Designing a nanobody against a Dactylosporangium UPF0102 protein

A leucine sits on a helix of the target, an oily side chain with arginines and a glutamine for neighbours. The target is the UPF0102 protein GCM10007977_022110 from Dactylosporangium, and the binder is a nanobody. Every structure and binding effect described here is computed, and none has been measured.

Target sequence: MAESRAMTHHNQIVAGYGERLAGRYLVSQGLVILDRNWLTPRGELDLIARDGPDVVFVEVKTRRSVRYGGPAEAVVPSKARRVRRLALQWLASNDASYRNVRFDVVSILLSRPIAVQHLRGAF

Starting nanobody: QVQLVESGGGLVQAGGSLRLSCAASGFTSRIAATYWYRQAPGKEREWVAAIILFINSIEYADSVKGRFTISRDNAKNTVYLQMNSLKPEDTAVYYCYVIARREYWGQGTQVTVSA

Here is the predicted structure of the unmutated complex.
């Protein structure tokens, strides 16, 4: 029980670090961060960015080992549906217009050096 | 204040048609999507159709494709569900579900299809 809670807290710290790395990566690729960790009672959007005329909702996955499936894991259908619904709420809450909506995955492998995999339009 | 007013339910014979309406008023933010769900007695609520404005998408559950049509009247801020070729298994309470800044559920309208 105590070890499980300690691992959960550690995983939250690791996830937060990965999300900051993903944000810096996206900026280095020319995207503009619009929002991060956008919370609702139904869940959270990790990163929201603009890629030219498009808005991009980015799911961040952080791993400490490649043995957990190699390339970035796909977003399962139920998670994809939840993220899309949250994205609609974000869009309804903001007045800006965008040409297209895209859903990306950024996978951060906490290796030396840090490895980033960016899957555009992953879901 | 935000209101969703569902209408158009009723009793109809198999093979008949009904048009459901979900009229939205009082919204201060844009409406991003409208869904229709239904719930038959003793069953879980199931998705039926969706109109998603920001991606210009209209989608249907397999069980209603070709028989149901979702549409929107922007001037009246109303979404319709035209239900044709109704079957007894379409009997359910139909709910309008709207995503805007917040999520909103209607109170439901009963559709009963007799053999």
């Amino acid at each position: 029980m105590a070890e499980s809670r300690a691992m959960t807290h550690h995983n939250q710290i690791v996830a937060g670090y990965g999300e900051r790395l993903a944000g810096r990566y996206l900026v280095s690729q020319g995207l503009v961060i619009l929002d991060r960790n956008w919370l609702t009672p139904r869940g959270e959007l990790d990163l929201i960015a603009r890629d030219g005329p498009d808005v991009v909702f980015v799911e961040v996955k952080t791993r400490r080992s490649v043995r957990y499936g190699g390339p970035a894991e796909a977003v399962v259908p139920s998670k994809a549906r939840r993220v899309r619904r949250l994205a609609l709420q974000w869009l309804a809450s903001n007045d800006a217009s965008y040409r297209n909506v895209r859903f990306d995955v950024v996978s951060i492998l906490l290796s030396r050096p840090i490895a980033v995999q960016h899957l555009r339009g992953a879901f | 204040q935000v209101q969703l007013v569902e209408s158009g339910g009723g009793l109809v014979q198999a093979g008949g048609s009904l048009r459901l309406s979900c009229a939205a008023s009082g919204f201060t933010s844009r409406i991003a999507a409208t869904y229709w769900y239904r719930q038959a007695p003793g069953k879980e609520r199931e998705w039926v159709a969706a109109i998603i404005l920001f991606i210009n998408s209209i989608e249907y559950a397999d069980s209603v494709k070709g028989r149901f049509t979702i549409s929107r009247d922007n001037a009246k801020n109303t979404v319709y569900l035209q239900m044709n070729s109704l079957k007894p298994e379409d009997t359910a309470v139909y709910y309008c579900y709207v995503i805007a800044r917040r999520e909103y559920w209607g109170q439901g309208t009963q559709v009963t299809v007799s053999a």

Residues are numbered sequentially along each chain, without an antibody numbering scheme. Every substitution is made in the binder, on the best design so far, called the incumbent. The first incumbent is the starting nanobody, which cannot be placed reliably on the target.

What does Glu103→His, in CDR3, do? Result: predicted binding is essentially unchanged, and the starting design stays. The binder's placement is uncertain with either side chain, so there are no trustworthy contacts to interpret.

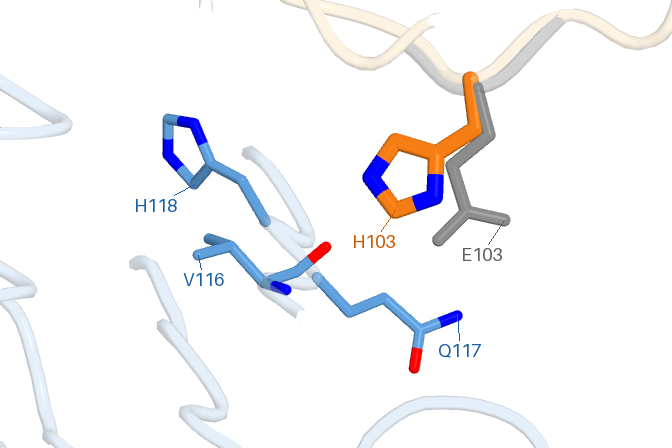
Glu103→His near target Val116, Gln117 and His118, with the old binder laid onto the new pose, the old side chain gray, the new one orange and target residues blue. Throughout, dashed lines are the polar contacts of just the one model drawn; the text follows the consensus of the predictions, so the two can differ.

And next door, with Arg102→Ser? Result: the modelled interface improves, and this design becomes the incumbent. The binder now takes a definite position, in which Ser102 only grazes target Gln89. So slight a contact suggests that the benefit comes from removing the arginine's bulk or charge near a site with arginines of its own.

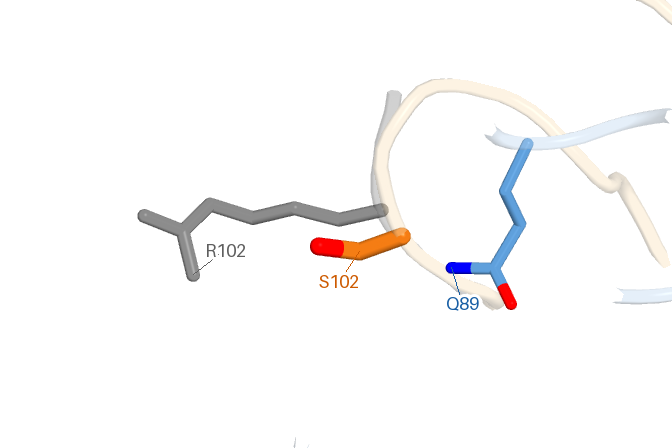
Arg102→Ser beside target Gln89.

How does an aromatic ring fare in CDR1, as Arg30→Phe? Result: predicted affinity is lower. Binder Arg30 lies against target Asp95 and hydrogen-bonds to its backbone, while its own backbone bonds to that of target Ala92. With phenylalanine the pose becomes uncertain, perhaps because the ring cannot replace arginine's polar tip.

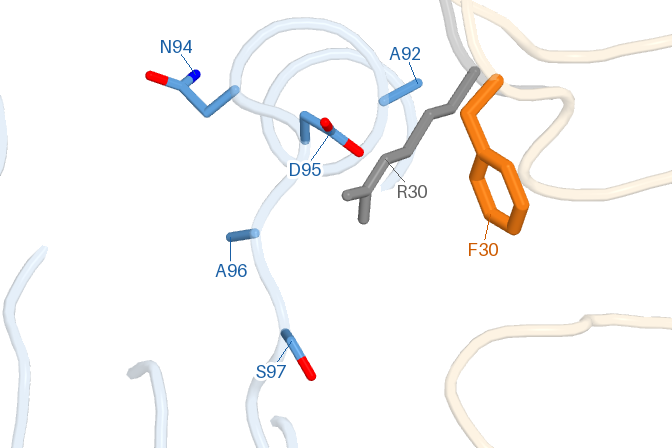
Arg30→Phe with target Ala92, Asn94 and Asp95.

What follows from shortening a CDR3 side chain with Ile99→Ala? Result: the modelled interface deteriorates sharply. The isoleucine rests on Arg85, Leu88 and Gln89 of the target helix. A methyl group probably cannot cover that surface, and no dependable pose remains.

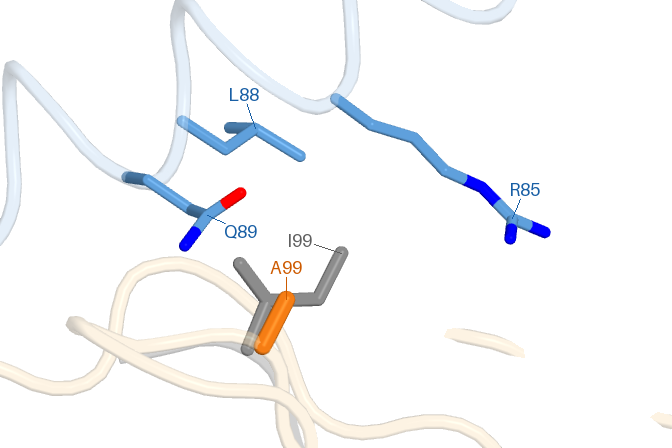
Ile99→Ala laid onto the earlier pose, with target Arg85, Leu88 and Gln89.

Suppose a CDR1 side chain grows instead, through Ala32→Val? Result: predicted binding is greatly reduced. Binder Ala32 sits against target Leu88, whereas the valine design has no convincing placement. The likely reading is that alanine already fills the available space.

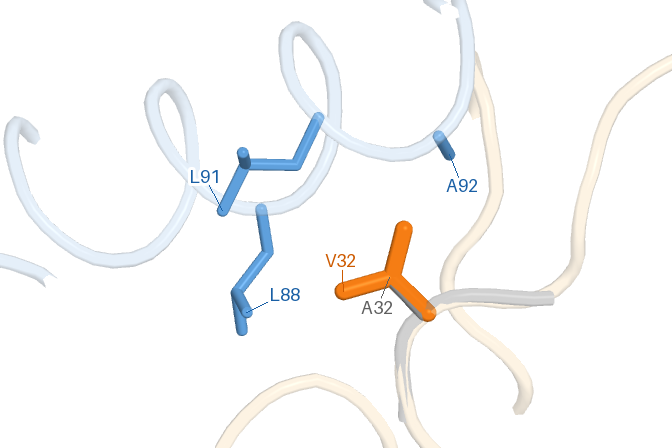
Ala32→Val laid onto the earlier pose, with target Leu88, Leu91 and Ala92.

What about Ala32→Ile? Result: the substitution is predicted to be severely damaging. The alanine's contact with target Leu88 again gives way to an uncertain pose. Isoleucine and valine both branch close to the backbone, so either shape or size could be responsible.

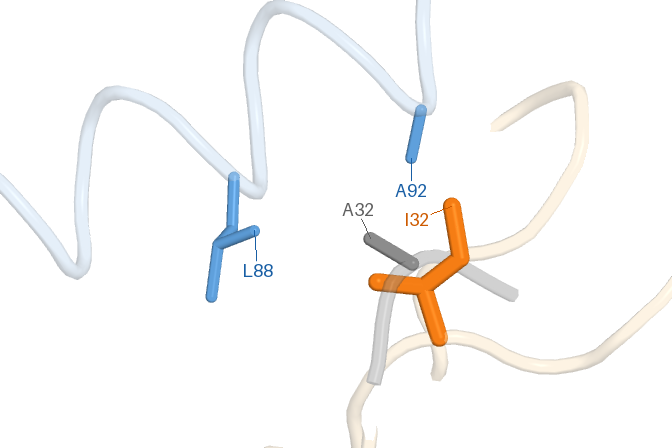
Ala32→Ile with target Leu88 and Ala92.

What does a ring bearing a hydroxyl do, in Arg30→Tyr? Result: predicted affinity is much lower. The arginine's hydrogen bonds at target Ala92 and Asp95 have no counterpart in this poorly defined complex. Tyrosine can donate a hydrogen bond, but apparently cannot stand in for a flexible, charged side chain.

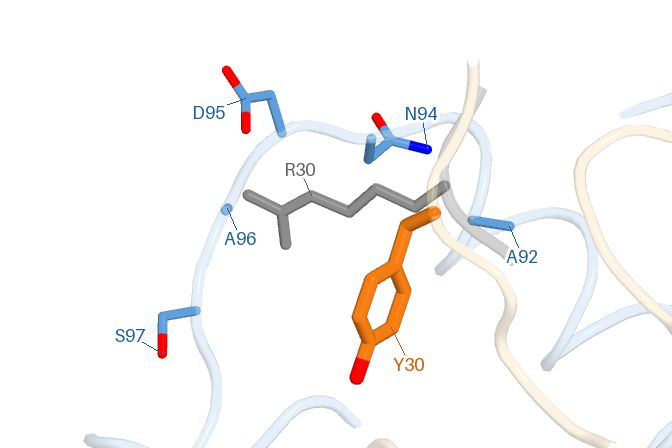
Arg30→Tyr with target Ala92, Asp95 and Ala96.

Where does Ala32→Leu, branching one carbon farther out, leave us? Result: the modelled interface deteriorates badly. Where alanine fits against target Leu88, leucine leaves the binder without a settled position. All three larger residues fare poorly, which points to size more than to where the side chain branches.

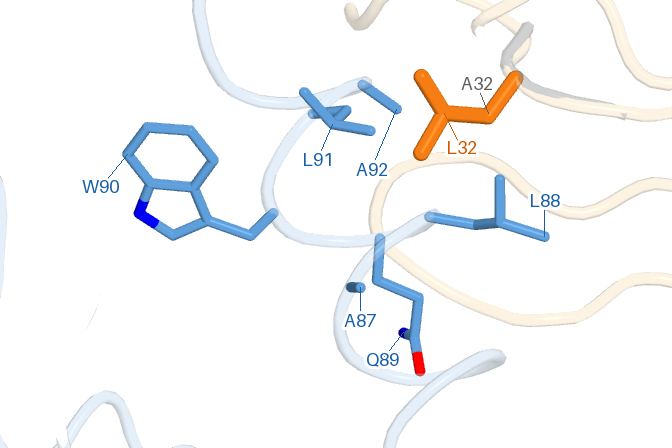
Ala32→Leu laid onto the earlier pose, with target residues Ala87 to Ala92.

How does CDR2 respond to Phe54→Trp? Result: predicted binding is reduced. The phenylalanine lies on target Leu91 and Ala92, a nonpolar patch suited to a plain ring. With tryptophan the placement is doubtful, possibly because the double ring is too broad.

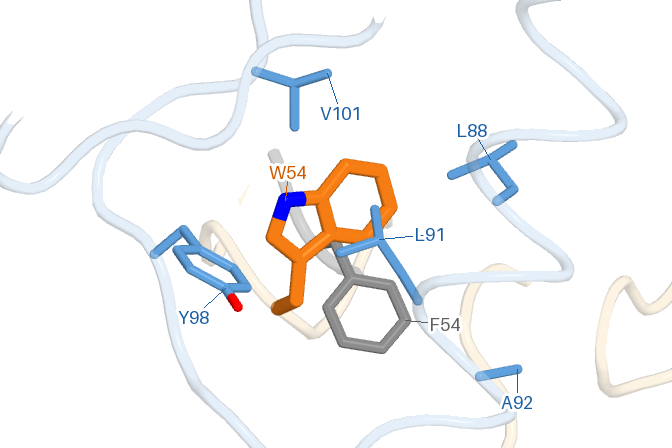
Phe54→Trp with target Leu88, Leu91, Ala92, Tyr98 and Val101.

What if shape changes at constant size, as in Ile99→Leu? Result: the substitution is predicted to be tolerated, and the incumbent stays. Leucine keeps target Leu88 and Gln89 but gives up Arg85. Elsewhere, binder Ile52 meets target Leu88 and binder Glu103 meets target Arg42. Set beside the alanine design, this suggests that position 99 needs nonpolar bulk more than one exact shape.

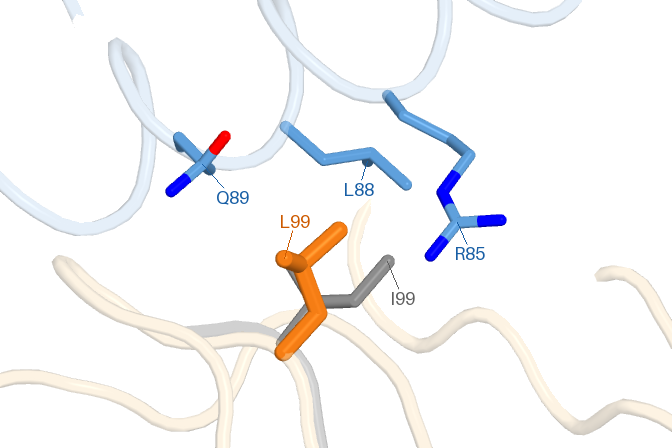
Ile99→Leu with target Arg85, Leu88 and Gln89.

How does a small polar side chain behave, in Arg30→Ser? Result: the substitution is predicted to be damaging. Arginine engages target Ala92 and Asp95, while the serine design cannot be positioned with any assurance. Serine can form hydrogen bonds, but it is probably too short to reach the target loop, and like the two rings it carries no charge.

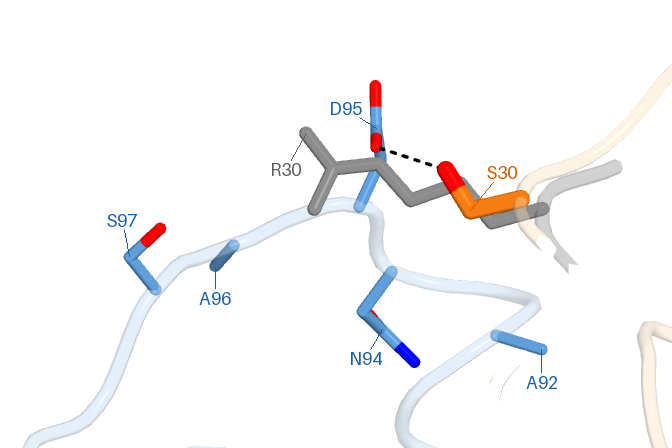
Arg30→Ser with target Ala92, Asn94 and Asp95.

What comes of Ile55→Phe, in CDR2? Result: predicted affinity is higher, and Phe55 joins Ser102 in the new incumbent. Isoleucine contacts only target Val101, on a strand, while phenylalanine also reaches target Leu88, on the helix. Bridging these two nonpolar residues plausibly buries more oily surface.

The rest of the interface shifts too. Binder Ile52 settles against target Leu88, and binder Glu103 against target Arg42. Binder Arg30 loses its backbone bond to target Ala92 and its packing on target Asp95, and binder Tyr97 loses a hydrogen bond to target Arg85. A design can thus advance while shedding contacts.

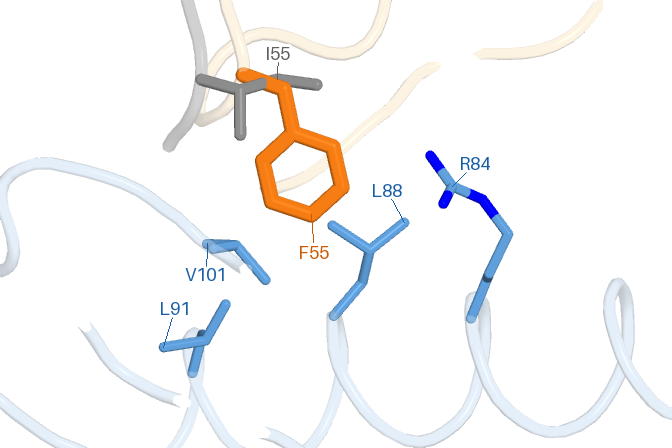
Ile55→Phe with target Arg84, Leu88, Leu91 and Val101.

What happens in the same loop with Ile52→Leu? Result: predicted binding is about the same, and the incumbent keeps its isoleucine. That residue leans on target Leu88, which the leucine only brushes. Since the looser fit makes so little difference, this contact seems to play a supporting part.

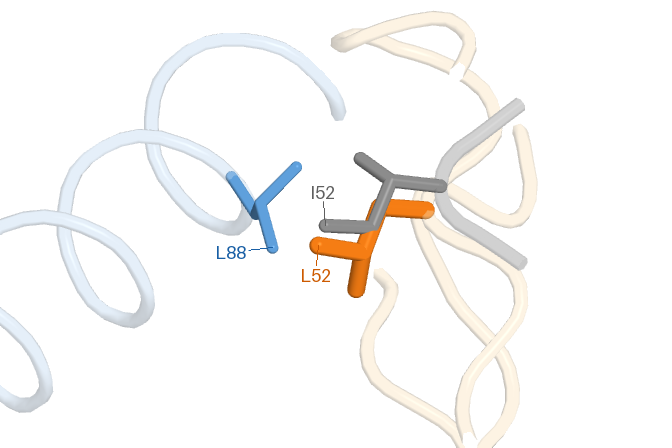
Ile52→Leu beside target Leu88.

And an aliphatic side chain in CDR1, through Arg30→Leu? Result: the modelled interface deteriorates. In the present incumbent, Arg30 hydrogen-bonds to the backbone of target Leu91 and Asn94. A leucine side chain has no donor to offer and merely skims target Ala92 and Ala96. Binder Phe54 gains a contact with target Ala96, apparently too little to make up for the lost bonds.

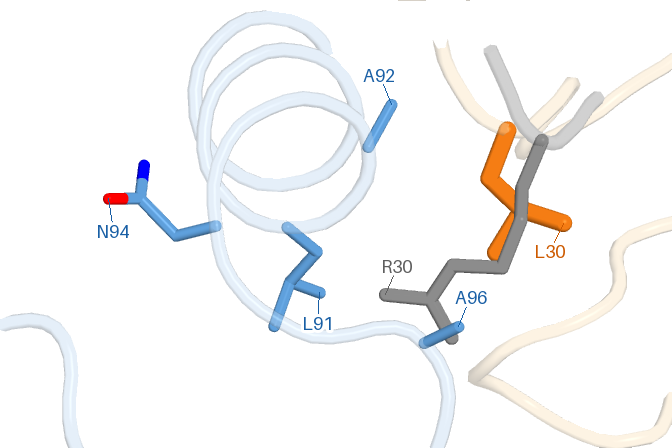
Arg30→Leu with target Leu91, Ala92, Asn94 and Ala96.

What is the effect of Ala33→Ile, also in CDR1? Result: predicted affinity is far lower. The alanine makes only glancing contact with target Leu88, yet with isoleucine the binder has no reliable position. So faint a contact does not explain the loss, though the larger residue may crowd the helix or distort the binder's own loop.

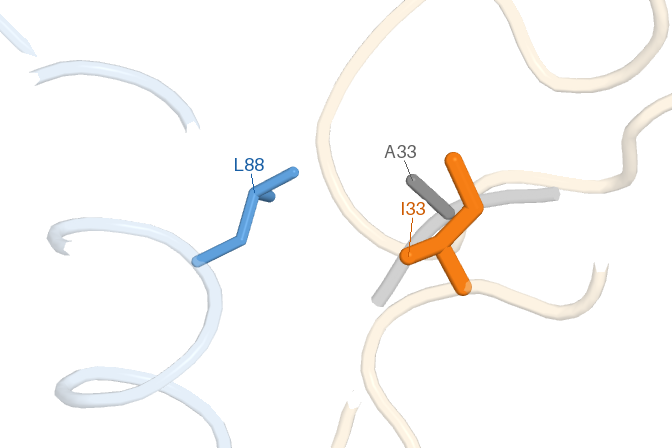
Ala33→Ile with target Leu88.

How does a branched chain compare with a ring, in Phe55→Leu? Result: predicted binding is reduced. Phenylalanine spans target Leu88 and Val101, whereas leucine retains Val101 alone, just as isoleucine does. The two aliphatic residues agree, which supports the idea that the ring's advantage is its reach from strand to helix.

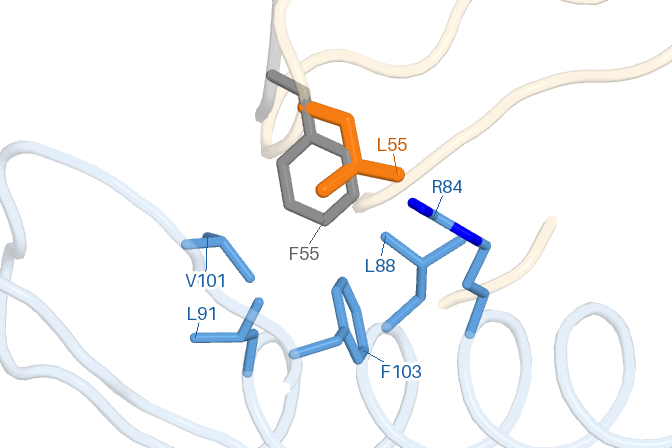
Phe55→Leu with target Arg84, Leu88, Leu91, Val101 and Phe103.

What does Ala100→Arg do in CDR3? Result: the substitution is predicted to be highly damaging. The alanine lies just within reach of target Leu88, Gln89 and Ala92, along one face of the helix, and with arginine the complex is ill defined. A long, charged side chain probably finds neither room nor an acidic partner there.

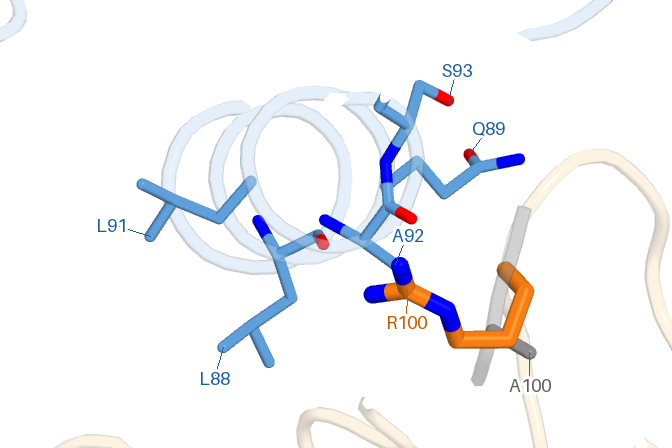
Ala100→Arg laid onto the earlier pose, with target Leu88, Gln89 and Ala92.

And Tyr35→Arg, at the end of CDR1? Result: predicted affinity is lower. The tyrosine lies against target Arg85, while the arginine has only a marginal contact with target Leu88. Binder Glu103 gains a salt bridge to target Arg85, but binder Tyr37 loses its hydrogen bond to that residue and binder Ile99 its packing there. Binder Ile52 also parts from target Leu88. An aromatic face is plausibly a better neighbour for the target's arginine than a second positive charge.

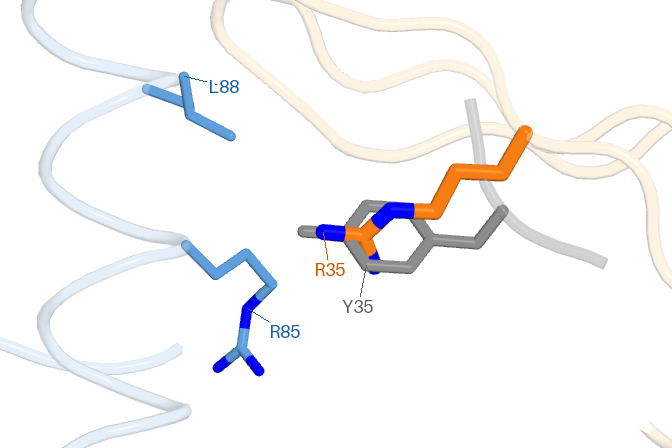
Tyr35→Arg with target Arg85 and Leu88.

What follows from Arg101→Asn, in CDR3? Result: the modelled interface improves greatly, and this design becomes the incumbent. Both residues hydrogen-bond to target Gln89 through their backbone, so the local contact does not account for the gain.

The differences lie elsewhere. Binder Arg30 trades its bonds to the backbone of target Leu91 and Asn94 for a salt bridge with target Asp95, and the backbone of binder Phe54 gains a hydrogen bond to target Tyr98. Removing a bulky positive side chain from CDR3 may let the whole binder seat itself more favorably.

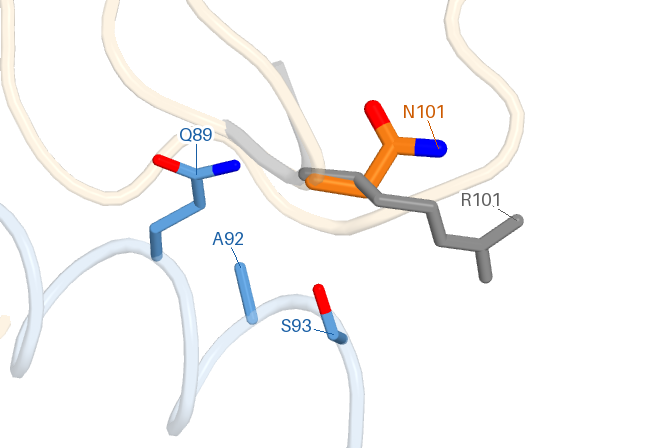
Arg101→Asn with target Gln89, Ala92 and Ser93.

The best design overall is therefore Ile55→Phe/Arg101→Asn/Arg102→Ser. Its predicted binding is much improved over that of the starting nanobody, although the interface is modelled with only moderate confidence.

Final nanobody: QVQLVESGGGLVQAGGSLRLSCAASGFTSRIAATYWYRQAPGKEREWVAAIILFFNSIEYADSVKGRFTISRDNAKNTVYLQMNSLKPEDTAVYYCYVIANSEYWGQGTQVTVSA

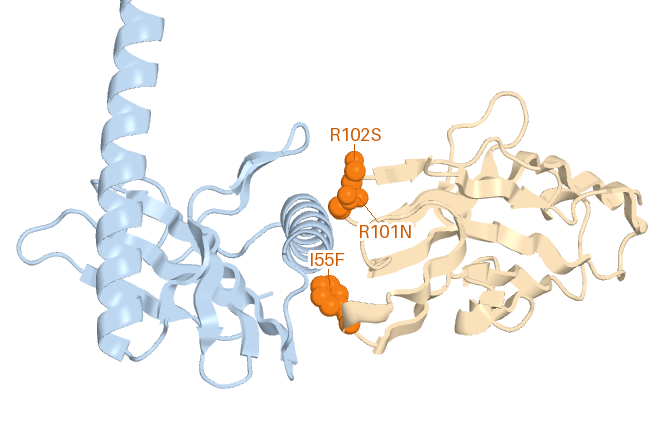
The whole final complex, with the target pale blue, the binder pale orange and the side chains that differ from the start as orange spheres.

What, then, does this target want from a binder? The predictions favor a close nonpolar fit around target Leu88, which binder Ala32, Ile52, Phe54, Phe55 and Ile99 all contact. They prefer phenylalanine at 55, where it also reaches target Val101 and Phe103, and at 54, where it also covers target Leu91 and Ala92. Isoleucine or leucine serves at 52 and 99, while 32, 33 and 100 do best as alanine among the residues tried.

Around that core, the predictions favor arginine at binder position 30, paired with target Asp95, and tyrosine at 35, against target Arg85. In the final model, binder Tyr37 in the framework also hydrogen-bonds to target Arg85, and binder Glu103 forms a salt bridge with target Arg42. Positions 101 and 102 do better with small, neutral, polar side chains than with arginine. The things to avoid, on these predictions, are extra bulk at 32, 33 or 54, a shortened side chain at 99, the loss of the ring at 55 or of the arginine at 30, and arginine at 35, 100, 101 or 102.